Side-Chain Changes in a Minibinder Against a Streptococcal DUF1033 Protein

The surface that the binder covers on its target, a DUF1033 domain-containing protein from Streptococcus, is assembled from loops, strands and short stretches of helix. Exposed aromatic and aliphatic side chains lie among acidic and basic ones. The binder is a 65-residue protein of four helices. All structures and outcomes here come from computational prediction, and real binding may differ.

Target sequence: MTYQVIKMYGDFEPWWFLEDWKNDITAIREFQSYEDGLAYYQEEWQSLQEQFPKVNSKSNLMSAFWRTDDKRWCEECDEDLQQYHSLLMLGNWQELPEDLQDLNFDHRNAEGVHPTCSIKQHNTLS

Starting binder sequence: PEEELRELARYLREIEATRQEAQRAVRYLRENGFSEEDLYAFARAFADAFGMAPYTAKKILGLVQ

At the outset, the binder's fourth helix lies against the target's Phe12, Trp16, Cys77, Glu79 and Leu81. Binder residues Arg19 and Phe50 also meet Trp16, and the binder's Glu16 pairs with the target's Lys58. Each variant is made from, and compared with, the parent sequence, meaning the best design so far.

The first variant, E16P, is predicted to bind more weakly. The binder's Glu16 sits in a loop and forms a salt bridge with the target's Lys58, whereas proline only grazes that lysine. The lost charge pair is the likely cost, although proline may also constrain the loop. The parent sequence is kept.

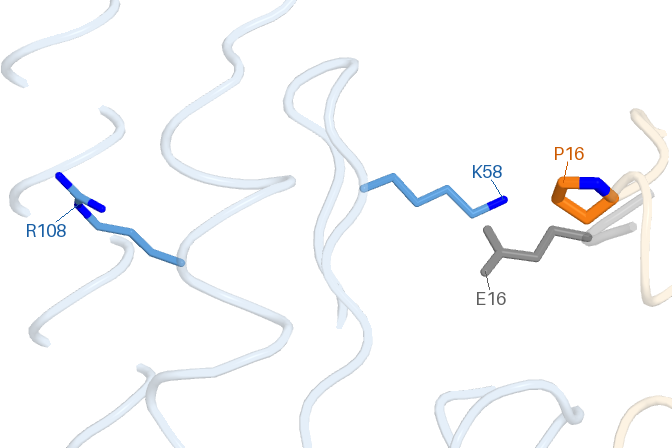
E16P beside the target's Lys58 and Arg108, with the old side chain in gray, the new one in orange and target residues in blue. Dashes in these pictures mark polar contacts in a single prediction; the text goes by what most predictions agree on, which may be fewer bonds.

With F50A, in the third helix, computed binding goes down. The binder's Phe50 rests against the target's Trp16, and alanine makes no lasting contact. A new hydrogen bond from the binder's Arg19 to the backbone of the target's Phe17 apparently cannot make up for the lost aromatic packing.

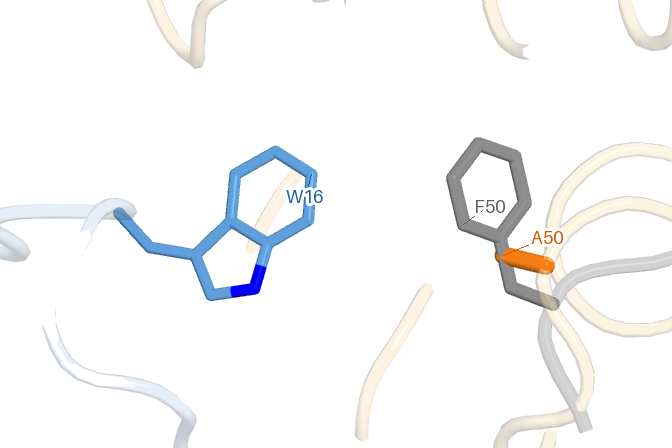
F50A and the target's Trp16.

F50V is also predicted to be damaging. Valine is larger than alanine but likewise fails to engage the target's Trp16, and packing against the target's Glu79 passes from the binder's Pro54 to its Tyr55. The two substitutions suggest that position 50 needs reach as well as nonpolar character, and phenylalanine stays.

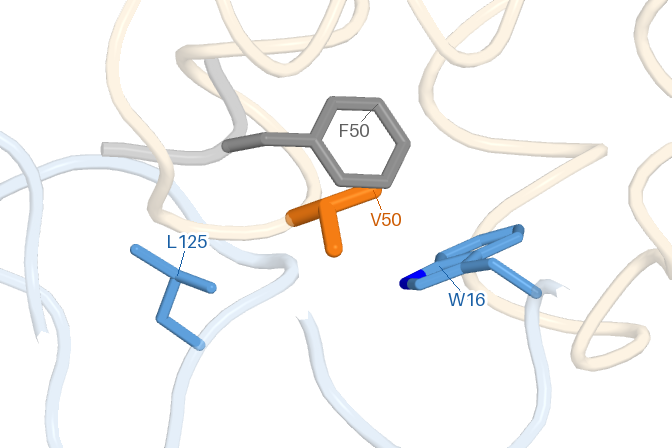
F50V with the target's Trp16 and Leu125.

The mutation T56I, in the fourth helix, is predicted to be advantageous. Threonine touches the target's Phe12, while isoleucine touches both Phe12 and Leu81, although the binder's Ile60 lets go of Phe12. Isoleucine keeps threonine's branched shape but trades the hydroxyl for hydrocarbon, which plausibly suits these nonpolar neighbors. This variant becomes the parent sequence.

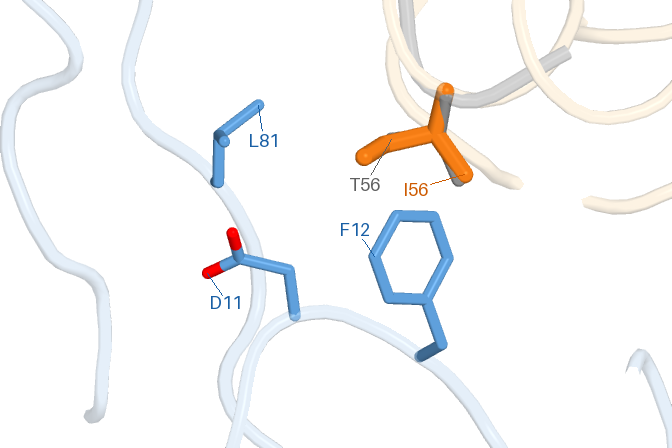
T56I among the target's Asp11, Phe12 and Leu81.

E14D leaves computed binding about the same. Neither acid at this position in the first helix makes steady contact with the target. The binder's Arg13 is no longer close to the like-charged Arg108 of the target, but this brings no evident benefit, and the mutation is not retained.

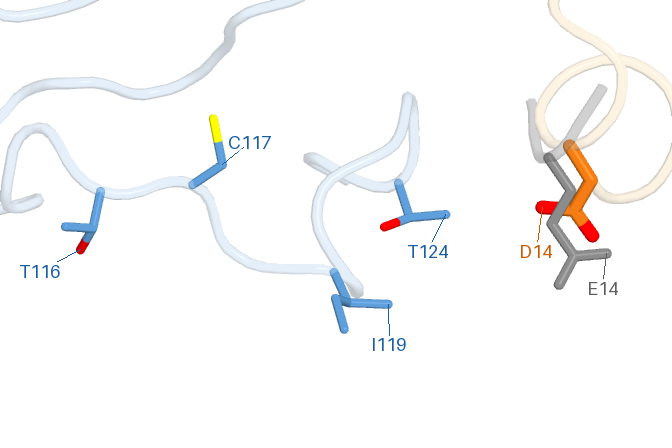
E14D with the target's Thr116, Cys117, Ile119 and Thr124.

When E14A and A53P are made together, computed binding goes down sharply. Position 14 still has no stable contact. The binder's Ala53, in the loop before the fourth helix, brushes the target's Glu79, Asp80 and Leu81, but proline lies against Trp16 instead, with the binder docked differently. A stiffened loop could be responsible, though neither mutation is tested alone. Both are discarded.

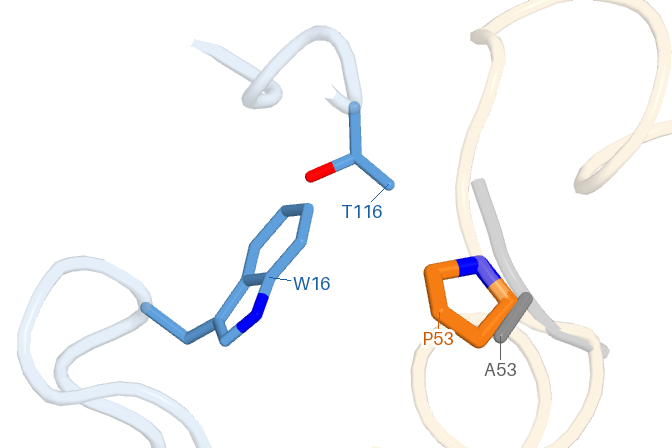
A53P with the target's Trp16 and Thr116, the old binder superimposed on the new pose.

The P54V variant is predicted to bind more tightly. In the parent sequence, Pro54 at the start of the fourth helix makes only glancing contact with the target's Glu79, whereas valine forms a backbone hydrogen bond to it. Proline has no amide hydrogen to donate, so the gain may come from the main chain rather than the new side chain. The binder's Ile56 and Lys59 also leave the target's Phe12, and Lys59 meets Leu18. Val54 joins Ile56 in the parent sequence.

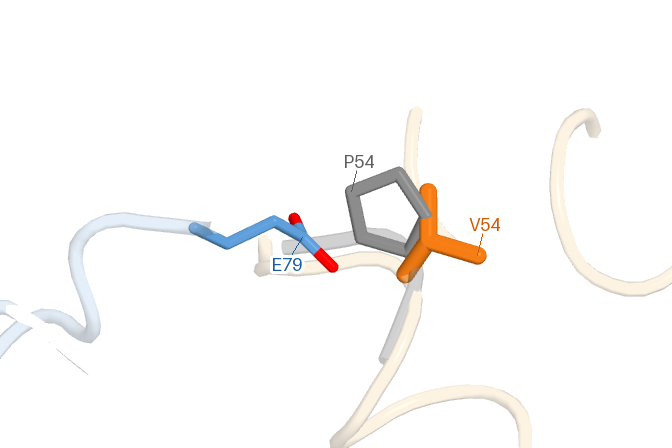
P54V next to the target's Glu79.

A53G lowers computed binding. Glycine keeps faint contact with the target's Glu79 and Leu81 but loses the light touch on Asp80, and the binder shifts. Such small changes in contact explain little; extra flexibility in the loop is a possible cause. Alanine is retained.

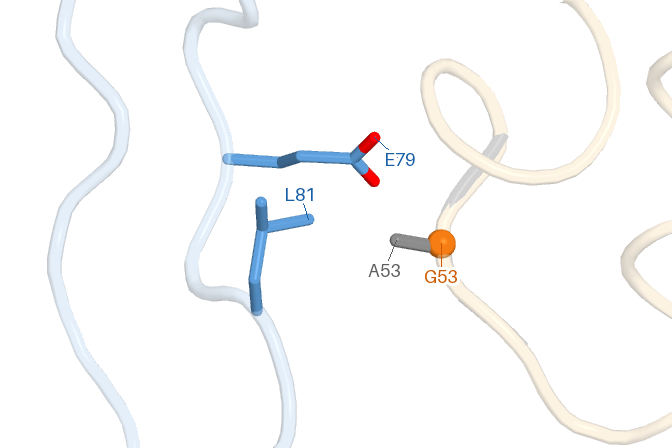
A53G with the target's Glu79 and Leu81, the old binder superimposed on the new pose.

The combination of E16F and Y55R is predicted to be severely damaging. In the parent sequence, the binder's Glu16 forms salt bridges with the target's Lys58 and Arg108, while Tyr55 lies against Cys77 and hydrogen bonds through its backbone to Glu79. The variant cannot be placed reliably on the target, so its contacts are unknown. It removes an acid from one site and an aromatic ring from another, and the blame cannot be apportioned. Neither mutation is kept.

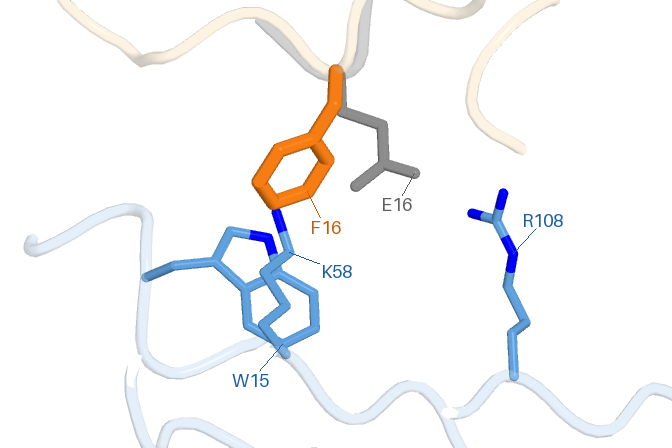
E16F with the target's Trp15, Lys58 and Arg108, the variant overlaid on the earlier design's pose.

With M52E, the binder is predicted to bind much more weakly. Its loop residue Met52 lies against the target's Trp16, and with glutamate there the prediction finds no dependable arrangement of the two proteins. Stripping water from a carboxylate beside a tryptophan is probably costly, especially on a surface with acids of its own. The parent sequence stands.

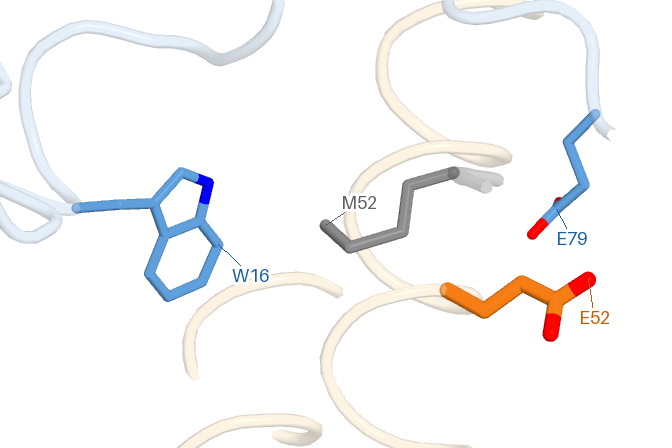
M52E with the target's Trp16 and Glu79, the variant overlaid on the earlier design's pose.

I56K is predicted to be tolerated, with little net change. The binder's Ile56 contacts the target's Leu81. Lysine instead lays its chain against Phe12, hydrogen bonds to the backbone of Asp11 and forms a salt bridge with Glu13, all on the target. As the binder shifts, its Tyr55 picks up the target's Leu81, and its Lys59 and Ile60 exchange Leu18 for Phe12. One set of interactions seems to substitute for another, and with no clear gain, isoleucine stays.

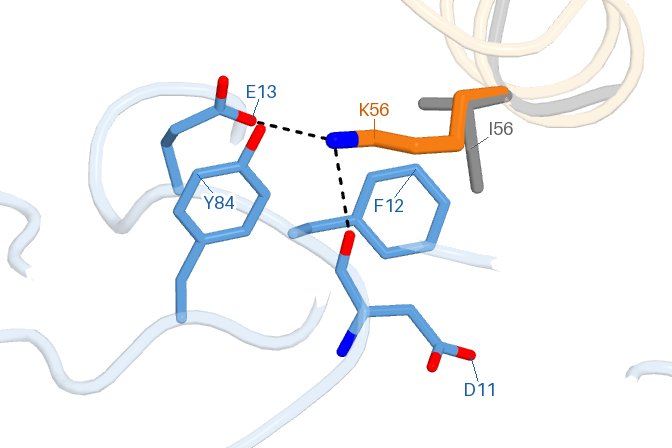
I56K with the target's Asp11, Phe12, Glu13 and Tyr84, the old binder superimposed on the new pose.

Y55E sends computed binding steeply down. Glutamate still touches the target's Cys77, as the binder's tyrosine does, but the backbone hydrogen bond to the target's Glu79 disappears. Repulsion between the two acids, along with the loss of the broad ring, may push the main chain out of position. A side chain can thus influence a bond that it does not itself make. Tyr55 is kept.

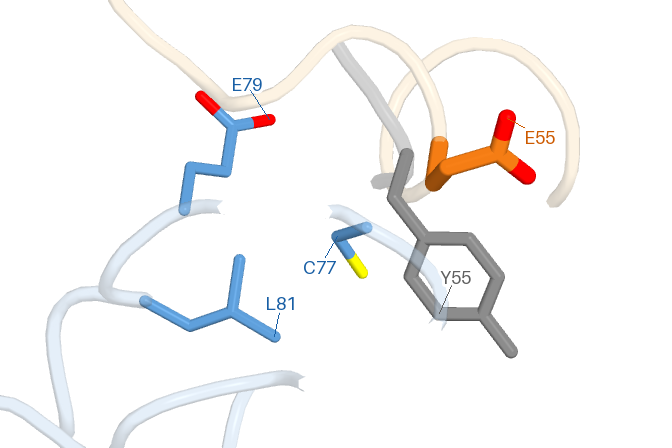
Y55E with the target's Cys77, Glu79 and Leu81.

The I56M variant is predicted to bind more weakly. Methionine keeps isoleucine's contact with the target's Leu81 and extends to Asp11 and Phe12, while the binder's Ile60 loses the target's Leu18. Touching more of the target is evidently no guarantee of improvement. Methionine may pay for its flexibility without the polar interactions that compensate in lysine, and it is not adopted.

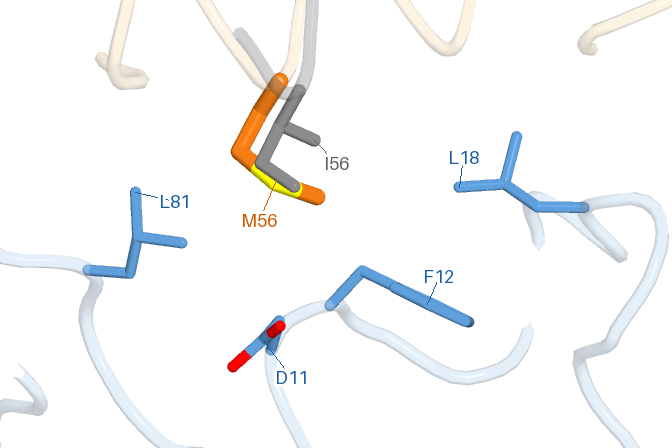
I56M with the target's Asp11, Phe12, Leu18 and Leu81.

Together, R13K and R19Q are predicted to be damaging. In the first helix, the binder's Arg13 is near the target's Arg108, and lysine avoids that like-charge encounter without forming a steady contact. In the second, Arg19 lies along the target's Trp16 and hydrogen bonds to its backbone, whereas the shorter glutamine only skims Trp16 and Leu18. That loss is the more obvious explanation, but the mutations are not separated. Both arginines remain.

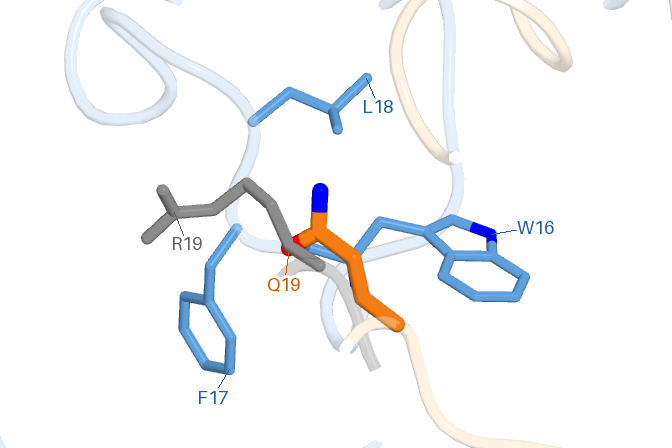
R19Q with the target's Trp16, Phe17 and Leu18.

For I60T, computed binding falls a long way. The binder's Ile60, in the fourth helix, nestles against the target's Trp16 and Leu18, and the threonine variant has no reliable placement. Threonine has a similar branch but is smaller and polar, so it presumably covers this hydrophobic patch poorly. The parent sequence is unchanged.

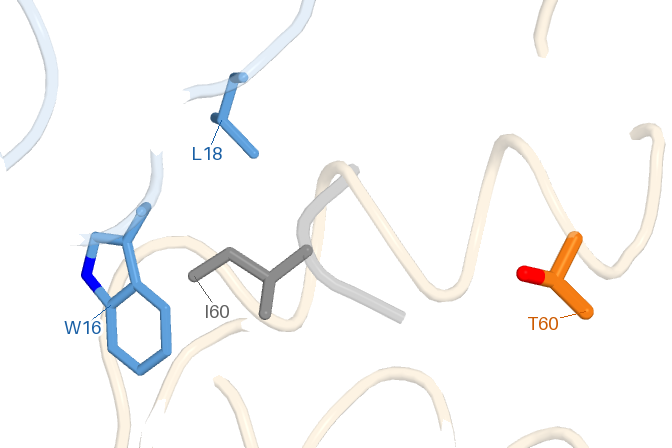
I60T with the target's Trp16 and Leu18, the variant overlaid on the earlier design's pose.

The variant carrying E16D and M52V is predicted to bind more tightly. The binder's Asp16 keeps glutamate's salt bridge to the target's Lys58 but not the one to Arg108. Val52 only brushes the target's Glu13 and Trp16, where methionine sat firmly against Trp16. The binder shifts, so that its Tyr55 gains the target's Leu81, its Ile56 gains Phe12 and its Ile60 loses Leu18. Shorter side chains of similar chemistry may let the fourth helix seat better, but neither mutation can be credited alone. Both enter the parent sequence.

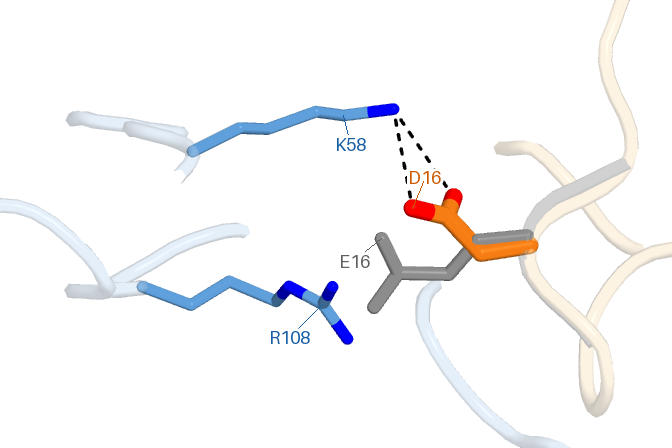
E16D with the target's Lys58 and Arg108, the old binder superimposed on the new pose.

E7T is predicted to be roughly neutral. The binder moves somewhat, but neither glutamate nor threonine at this position in the first helix has a persistent partner on the target. The mutation is not carried forward.

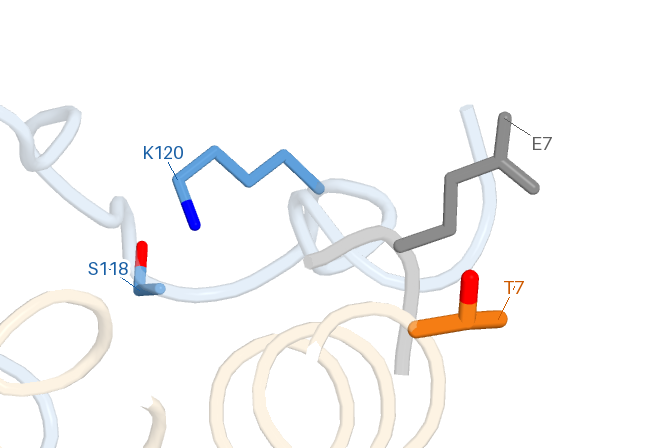
E7T with the target's Ser118 and Lys120.

The best design overall therefore carries E16D, M52V, P54V and T56I. It is predicted to bind much more tightly than the starting binder, and its interface is modelled with confidence.

Final binder sequence: PEEELRELARYLREIDATRQEAQRAVRYLRENGFSEEDLYAFARAFADAFGVAVYIAKKILGLVQ

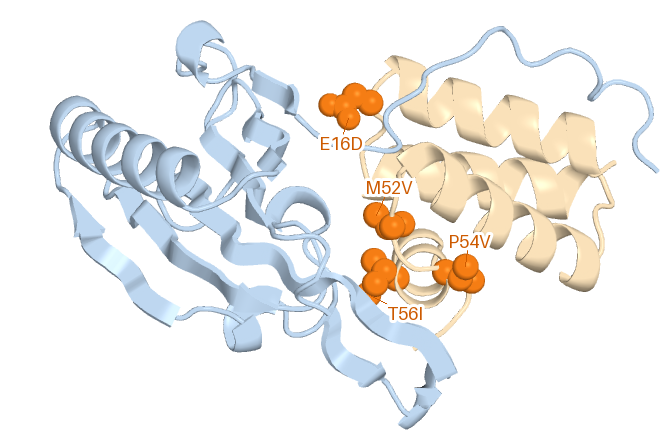
The whole final complex, with the target in pale blue, the binder in pale orange and the side chains that differ from the start as orange spheres.

The predictions favor a binder that surrounds the target's Trp16. In the final design, the binder's Phe46, Phe50 and Ile60 supply large nonpolar side chains, and Arg19 adds both packing and a hydrogen bond to the tryptophan's backbone. Smaller side chains at binder position 50, a small polar one at 60 and an acid at 52 are to be avoided.

At the target's Glu79, the predictions favor backbone hydrogen bonds from binder positions 54 and 55. This means valine rather than proline at 54, tyrosine rather than an acid at 55, where it also covers the target's Cys77 and Leu81, and alanine rather than glycine just before them at 53. Binder position 56, by the target's Asp11 and Phe12, suits isoleucine or lysine better than methionine or threonine. The favored designs also keep an acid at binder position 16, opposite the target's Lys58, while the conservative or polar swaps tried alone at positions 14 and 7 make little predicted difference.